# Nanobody swaps against a HybE family chaperone

The target is the [NiFe] hydrogenase assembly HybE family chaperone from Rhodocyclus tenuis.

Target sequence: MPAIGNSPSASPAIAPAAPAVSGALHLHRDNPSTLLEAVFGDVGRQRMAGLPFLNPRLRVEAVDFADWQGHWLGVLITPWAMNLLLLPASEQGWPRLTQGAIRRVAFAAGNYDFVASVDARLGELHTCSLFSPVLEFADQDSARQTARAARIALTTLDDLAAVDTHAAGEISAPLSRRDFLRRAWR

Starting nanobody, numbered sequentially along the chain: DVQLQESGGGSVQAGGSLTLSCTASGLVSGIHDLGWYRQAPGKERELIATIATDGFALYKDSVQGRFIITRDNTGDNTKSTVTLQMNRLKPEDTAVYYCNTIDIWTGKQTWGQGTRVTVSS

Modelled complex:
Amino acid sequence: MPAIGNSPSASPAIAPAAPAVSGALHLHRDNPSTLLEAVFGDVGRQRMAGLPFLNPRLRVEAVDFADWQGHWLGVLITPWAMNLLLLPASEQGWPRLTQGAIRRVAFAAGNYDFVASVDARLGELHTCSLFSPVLEFADQDSARQTARAARIALTTLDDLAAVDTHAAGEISAPLSRRDFLRRAWR
Amino acid sequence: DVQLQESGGGSVQAGGSLTLSCTASGLVSGIHDLGWYRQAPGKERELIATIATDGFALYKDSVQGRFIITRDNTGDNTKSTVTLQMNRLKPEDTAVYYCNTIDIWTGKQTWGQGTRVTVSS
């Protein structure tokens, strides 16, 4: 056992190692739309009120949350952002991640990076930003139509399959948020 | 736990330029917007510029065209340096300038300590 050496101490956890998973996995046996709207409605009233980047023509709305591969997939509209959300319906096939960890999710339309977030009422969820901010939407109806189109386009193989260009050996976003939405609107 | 370090304040004559810098750490990719606020004596703190992770920027009308916000992300977007280039400064730009993050999901804000900018004459 070498007690003396000039070997530098290894720097553990400098690679993207999976950190310890924390917190219980909160499963959503029922459609999470009402809970999502309650939670983010509260955020809007308590923390976001009065901020200049809010779109006052929008309200919190959960759009088209439905089963996708055994879990909930849908779009959340808020006055400050529009995001794809994945929430667990069961432990089966749900990759446990800690806050801020990233996973790539393969949809029919291409690969998208999701970020893990943990909320006291919602538990662990994985999110992918579509718009931040959302000032370009004229009203709730146009935001909802975009959310619906994105949800449909994501799971459809036809003309919406993006050519994902990945740098060799690097992770890259396959599409900018604006490019994805232009395609979904068409 | 977001941490912010600001630098670059100081005094300058009208028409001059200053660059403010803010290093942010503990960010969550795609969730934290970064920005600059300012507070002039006797006034409320006001947002002057924001920048999203993807570089989309918004400006208050009074600084549009004179101020440029940029963001350089590192560490899987857990760290960022945000820069505010302030050109053609006017005495009414005199204020304490604050770097800010906002979690766009929860609305939680984190503030820097503030850096003073004085524009004389």

All complexes described here are computer models, so every binding outcome is a prediction rather than a measurement.

## p.Phe56Gln

What does p.Phe56Gln, in the binder's CDR2, do to the starting design?

Computed binding stays about level. The binder has no reliable placement on the target with either the aromatic ring or the polar amide, so there are no contacts to compare. The starting design remains the template, the best design so far and the base for the next candidate.

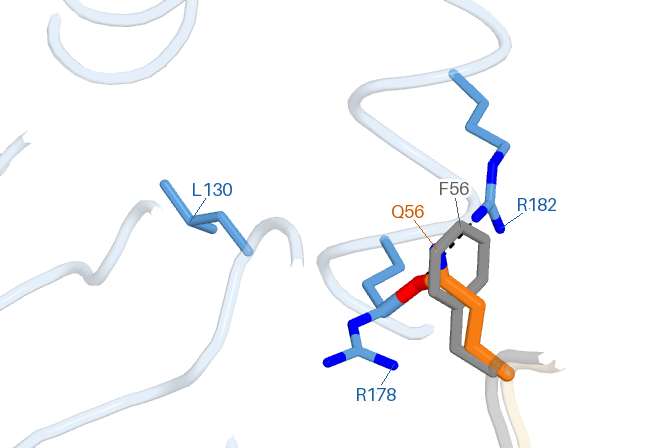
The p.Phe56Gln swap near target Leu130, Arg178 and Arg182, with the old binder overlaid on the new pose, the old side chain gray, the new one orange and target residues blue. In every panel, a dashed line is a polar contact in that particular model; the discussion ignores those that don't recur across predictions.

## p.Gly107Phe

How does the binder fare with p.Gly107Phe in CDR3?

Computed binding goes down, and the swap is dropped. A large ring in place of glycine adds bulk and restricts the backbone, but neither version docks convincingly, so contacts cannot explain the decline.

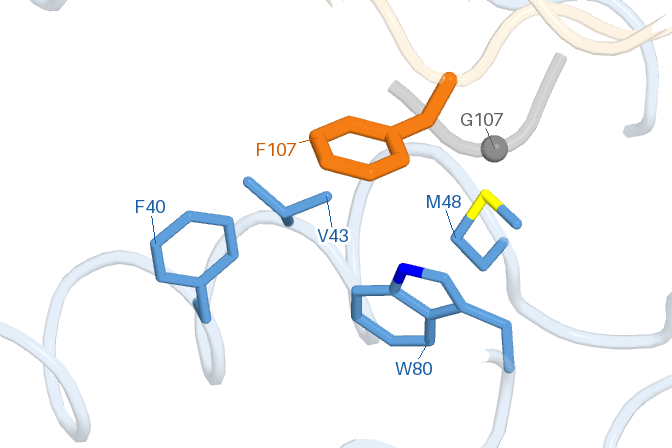
The p.Gly107Phe swap near target Phe40, Val43, Met48 and Trp80, with the old binder overlaid on the new pose.

## p.Trp105Phe

What follows from p.Trp105Phe, an exchange of aromatic residues in CDR3?

Computed binding goes up sharply, and this candidate becomes the template. With Trp105 the binder's position is uncertain. With Phe105 it settles, and the ring lies against the target's helical Phe40 and strand residues Asn83, Leu85, Ser117, Leu125 and Thr127. This partly hydrophobic pocket seems to fit a phenyl ring better than the larger indole.

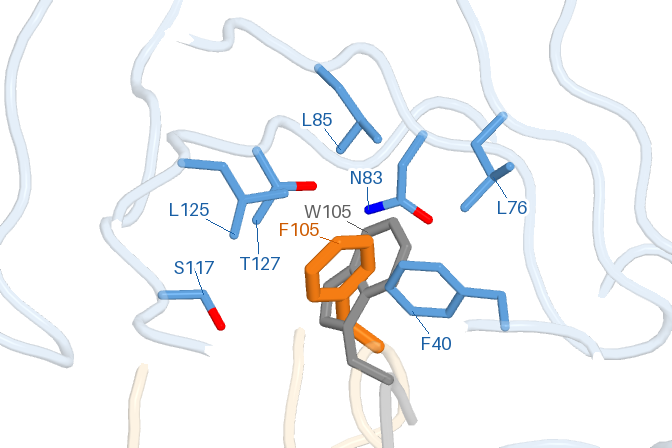
The p.Trp105Phe swap among target Phe40, Asn83, Leu85, Ser117, Leu125 and Thr127.

## p.Val28Ile, p.Phe56Val and p.Thr106Trp

What is the joint effect of p.Val28Ile in CDR1, p.Phe56Val in CDR2 and p.Thr106Trp in CDR3?

Computed binding hardly moves, so the template stays. Trp106 keeps the threonine's backbone hydrogen bond to target Arg47, adds a hydrogen bond to target Ser117, and rests against target Phe40, Asp119 and Leu125. However, Val56 gives up the phenylalanine's contact with target Pro133 and Leu135, while Ile28 trades target Val115 for Gln99 and stays beside Gly100.

The pose shifts, taking binder Leu58 off target Pro52 and Phe53, and binder Phe105 off target Ser117. Gains and losses may be cancelling.

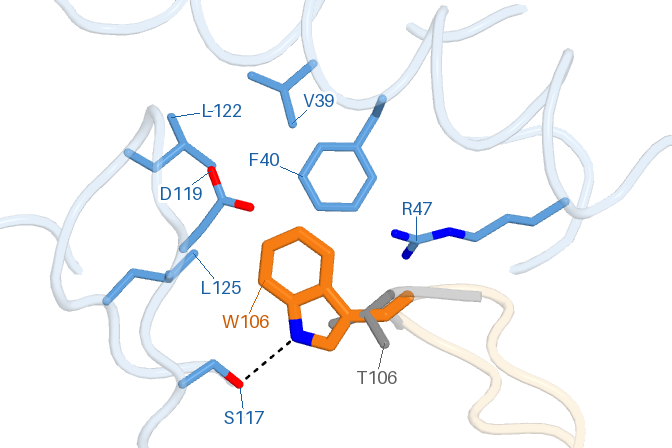
The p.Thr106Trp swap beside target Phe40, Arg47, Ser117, Asp119 and Leu125.

## p.Ile104Tyr

Where does the CDR3 swap p.Ile104Tyr take the design?

Computed binding goes down steeply, and isoleucine is retained. Ile104 touches target Phe53 and forms a backbone hydrogen bond to target Trp80. Tyr104 leans on both aromatic residues but loses that bond. The binder also moves, separating its Val28 from target Val115 and its Phe105 from target Asn83. The ring may be too bulky to leave the loop seated as before.

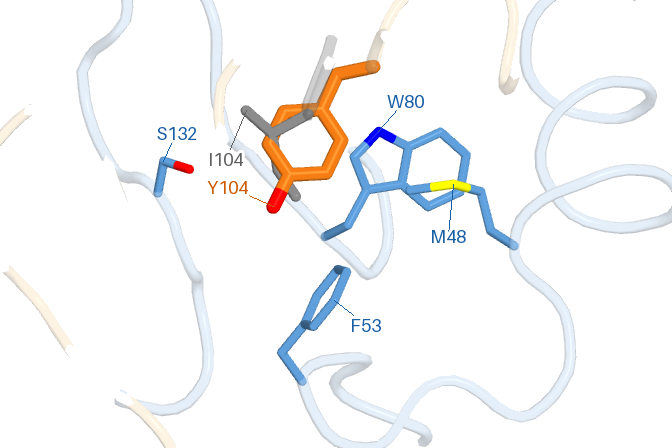
The p.Ile104Tyr swap with target Met48, Phe53, Trp80 and Ser132.

## p.Ile31Arg, p.Ala57Thr and p.Thr106Trp

What happens when p.Ile31Arg in CDR1 and p.Ala57Thr in CDR2 accompany p.Thr106Trp?

Computed binding goes up, and all three swaps enter the template. Ile31 only grazes target Val115, whereas the long, polar Arg31 hydrogen-bonds to target Ser117 and Thr127. Trp106 spreads across target Phe40, Asp119, Leu122 and Leu125, bonds to Ser117 and preserves the backbone bond to Arg47. Position 57 makes no lasting contact either way.

Elsewhere, binder Asp54 gains a salt bridge to target Arg177, while binder Leu58 leaves target Pro52 and binder Phe105 leaves target Ser117. Arg31 and Trp106 are plausible contributors, but neither is tested alone.

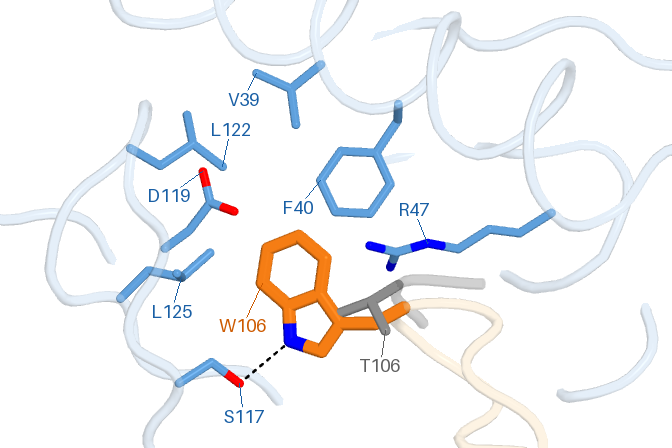
The p.Thr106Trp swap with target Phe40, Arg47, Ser117, Asp119, Leu122 and Leu125.

## p.Asp33Glu

What comes of lengthening an acidic CDR1 side chain with p.Asp33Glu?

There is no real change in computed binding, and the template keeps aspartate. Asp33 brushes target Ser132, while Glu33 reaches target Phe53. Binder Leu58 regains target Pro52, but binder Asp54 loses its salt bridge to target Arg177, in what looks like an even trade.

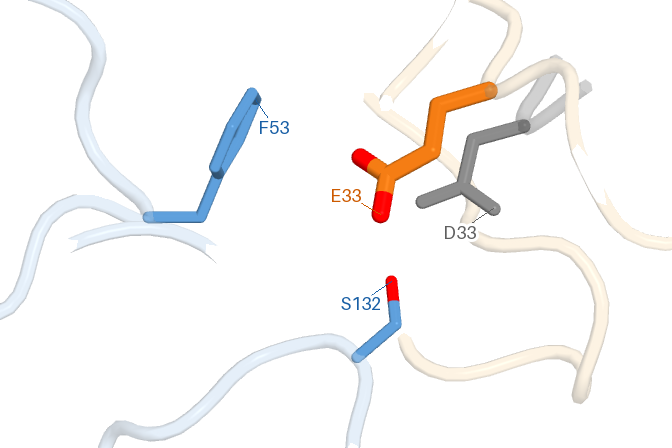
The p.Asp33Glu swap near target Phe53 and Ser132.

## p.Asp54Gly, p.Phe105Tyr and p.Gln109Asn

How does a candidate combining p.Asp54Gly in CDR2 with p.Phe105Tyr and p.Gln109Asn in CDR3 compare?

Computed binding goes down by a wide margin, and none of the swaps is kept. In the template, Asp54 pairs with target Arg177, Phe105 fills its pocket, and Gln109 skims target Arg47 and Leu51. The candidate has no dependable docking position at all. Tyrosine's hydroxyl may be hard to bury in the pocket, though the other swaps could also be responsible.

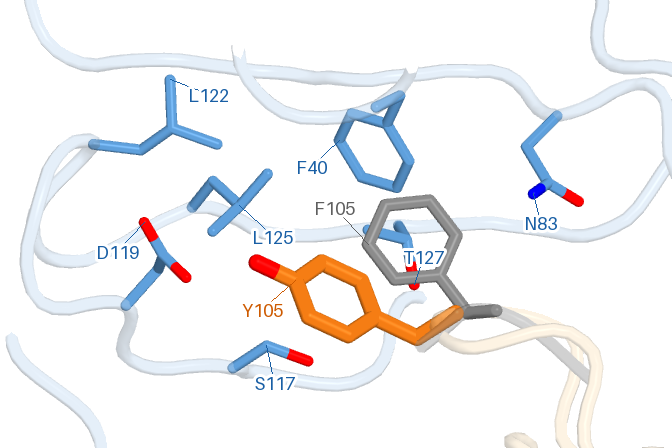
The p.Phe105Tyr swap near target Phe40, Asn83, Ser117, Leu125 and Thr127.

## p.Gly107Asn

What does a small polar side chain in CDR3, introduced by p.Gly107Asn, do?

The swap sends computed binding down, so glycine stays. Gly107 lies lightly against target Arg47 and Met48. Asn107 hydrogen-bonds to the backbone of that arginine and touches target Trp80, to which binder Phe105 gains a backbone bond.

Yet the pose shifts, and the binder loses its Asp54 bridge to target Arg177, its Ile102 contact with target Met48 and its Trp106 bond to target Ser117. Since phenylalanine also does worse here, the loop may need glycine's small size or flexibility.

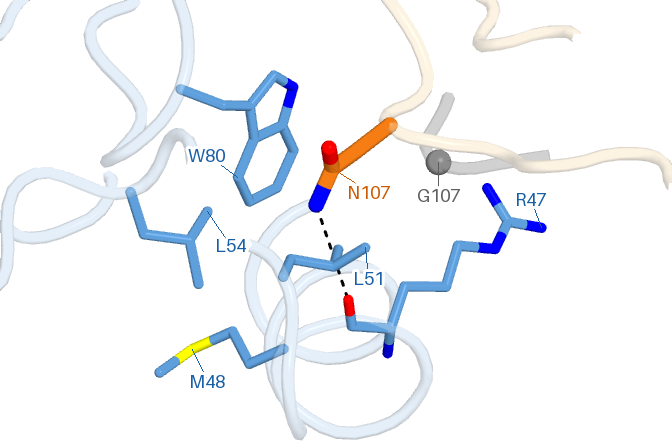
The p.Gly107Asn swap beside target Arg47, Met48 and Trp80.

## p.Phe105Val

How does the interface respond to p.Phe105Val in CDR3?

Computed binding goes down, and the template is unchanged. Val105 still meets target Phe40 but no longer reaches Asn83, Leu85, Leu125 or Thr127. The bridge from binder Asp54 to target Arg177 also disappears. Valine is hydrophobic, but apparently too short to fill the pocket.

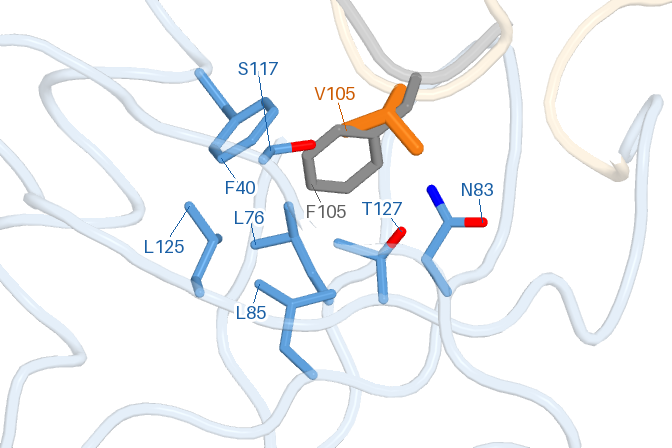
The p.Phe105Val swap among target Phe40, Asn83, Leu85, Leu125 and Thr127.

## p.Arg31Trp, p.Thr53Tyr and p.Ile104Leu

What results from p.Arg31Trp in CDR1, p.Thr53Tyr in CDR2 and p.Ile104Leu in CDR3 together?

Down goes computed binding, and the candidate is set aside. Trp31 rests against target Val115 but lacks the arginine's hydrogen bonds to target Ser117 and Thr127. Binder position 53 has no consistent partner with either residue. Leu104 retains the backbone bond to target Trp80 and touches target Phe53, while binder Asp54 parts from target Arg177. The lost polar contacts are a reasonable suspect, but no single swap can be blamed.

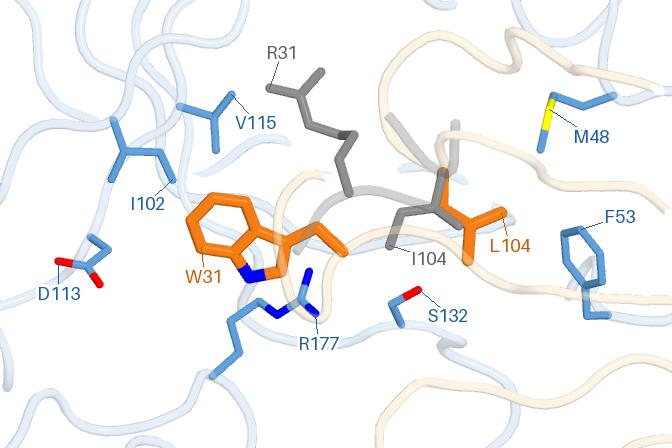
The p.Ile104Leu and p.Arg31Trp swaps with target Met48, Phe53, Val115 and Ser132.

## p.Asp54Ser

What is the effect of removing a CDR2 charge with p.Asp54Ser?

Computed binding goes up, making this candidate the template. The aspartate's salt bridge to target Arg177 gives way to a hydrogen bond from Ser54 to the backbone of target Ser132, and binder Leu58 returns to target Pro52. A small neutral hydroxyl may suit this target loop better than a carboxylate, which is costlier to strip of water. The salt bridge appears dispensable.

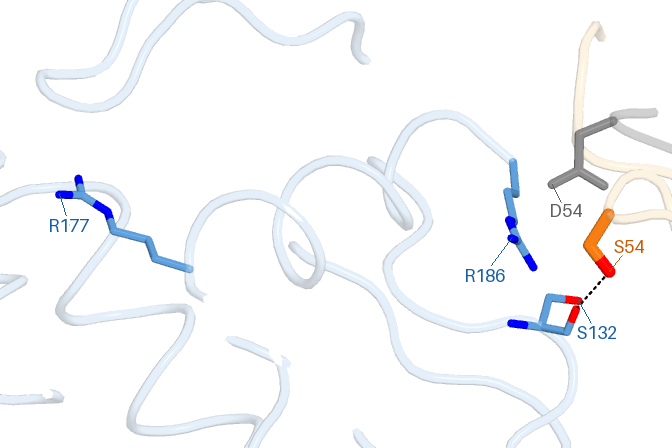
The p.Asp54Ser swap with target Ser132, Arg177 and Arg186.

## p.Phe105Ile

What happens with a branched aliphatic side chain in CDR3, through p.Phe105Ile?

Computed binding goes down heavily, so phenylalanine remains. Like valine, Ile105 holds on to only target Phe40 among the pocket residues. Its neighbours suffer too, as binder Ile104 loses target Phe53 and binder Trp106 loses target Leu122. The pocket seems to need the reach and flat shape of a phenyl ring as well as its hydrophobicity.

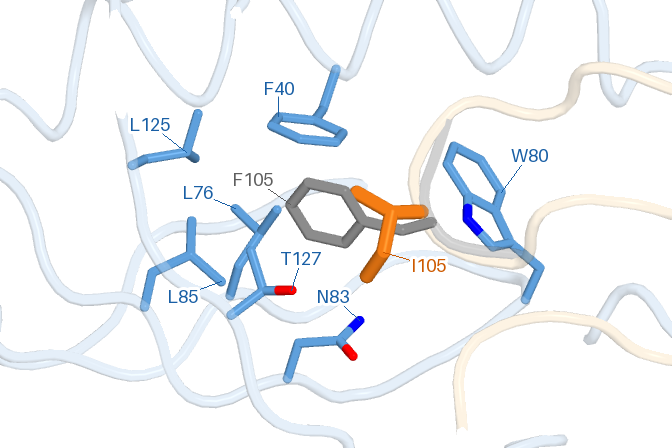
The p.Phe105Ile swap among target Phe40, Asn83, Leu85, Leu125 and Thr127.

## p.Ile104Tyr with Ser54 in place

How does p.Ile104Tyr behave in the current template?

The result is a large drop in computed binding, and the swap is not kept. Ile104 sits against target Phe53 and Trp80, with its backbone bond to the latter. Tyr104 touches both, adds target Met48 and bonds to the backbone of target Pro52, but forfeits the Trp80 bond.

Binder Asp33, Thr50 and Phe56 all gain contact with target Phe53, while binder Ser54 loses its bond to target Ser132 and binder Phe56 leaves target Pro133. The new contacts apparently fail to make up for those displaced.

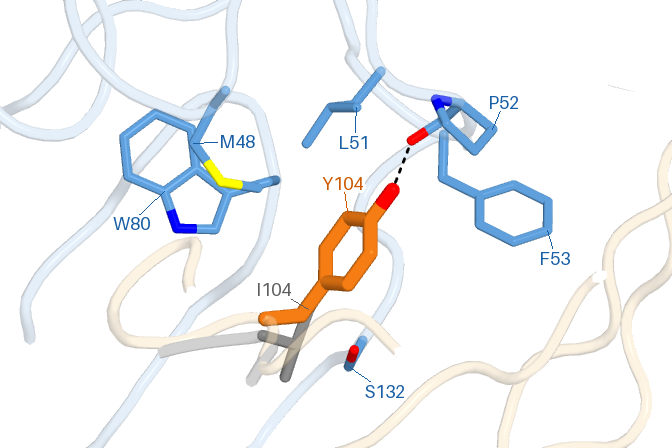
The p.Ile104Tyr swap with target Met48, Pro52, Phe53, Trp80 and Ser132.

## p.Val28Ile, p.Gly30Asp and p.Ile104Tyr

What if the CDR1 swaps p.Val28Ile and p.Gly30Asp join p.Ile104Tyr?

Computed binding goes far down, and the template stands. Ile28 loses the valine's contact with target Val115, which Asp30, replacing a glycine with no regular partner, only just reaches. Tyr104 keeps target Phe53 and Trp80 and extends to Ala81, Ser132 and Pro133. The pose shifts, breaking binder Ser54's bond to target Ser132 and binder Leu58's contact with target Pro52.

The backbone bond to target Trp80 survives this time, so its loss cannot be the whole explanation for tyrosine's poor showing. Although the CDR1 swaps may contribute here, every Tyr104 candidate disturbs contacts elsewhere, which suggests crowding.

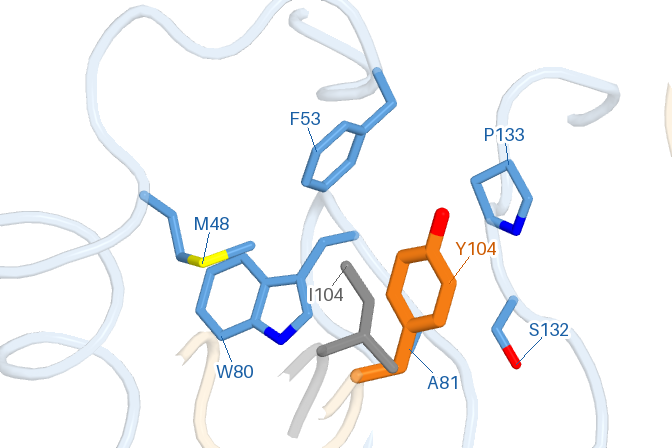
The p.Ile104Tyr swap with target Phe53, Trp80, Ala81, Ser132 and Pro133.

## What this target wants from a binder

The best design carries p.Ile31Arg, p.Asp54Ser, p.Ala57Thr, p.Trp105Phe and p.Thr106Trp. Its computed binding is far above that of the start, and its interface is modelled with confidence.

Final sequence: DVQLQESGGGSVQAGGSLTLSCTASGLVSGRHDLGWYRQAPGKERELIATIATSGFTLYKDSVQGRFIITRDNTGDNTKSTVTLQMNRLKPEDTAVYYCNTIDIFWGKQTWGQGTRVTVSS

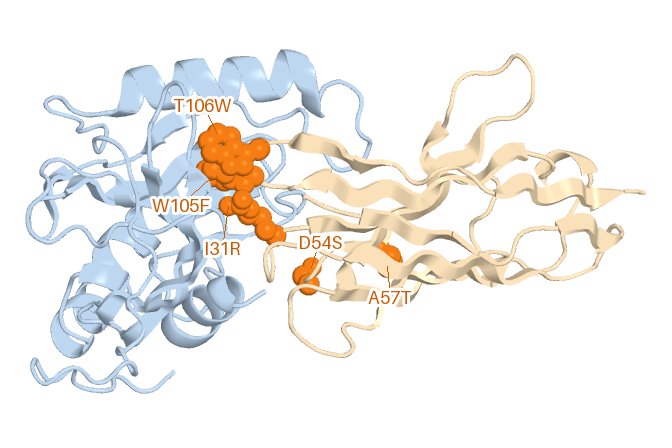
The whole final complex, with the target pale blue, the binder pale orange and side chains that differ from the start as orange spheres.

The predictions favor an interface centred on CDR3. Position 105 wants phenylalanine in the pocket formed by target Phe40, Asn83, Leu85, Leu125 and Thr127. Beside it, Trp106 covers the patch around target Phe40, Leu122 and Leu125 and hydrogen-bonds to Arg47 and Ser117. Compact hydrophobic residues meet the aromatic surface nearby: binder Ile104 against target Phe53 and Trp80, and binder Ile102 against target Met48 and Phe53.

Around this core, the models favor a small neutral hydroxyl at binder position 54, bonding to the target's Ser132 backbone. Binder Arg31 bonds to target Ser117, although its benefit, like that of Trp106, is seen only in combination. Hydrophobic support comes from binder Val28 on target Val115, Phe56 on target Pro133 and Leu135, Leu58 on target Pro52 and Phe53, and framework Leu47 on target Pro52.

The predictions argue against tryptophan, valine or isoleucine at binder position 105, tyrosine at 104, and phenylalanine or asparagine in place of Gly107. They also caution against a swap that wins local contacts while unseating the rest of the binder.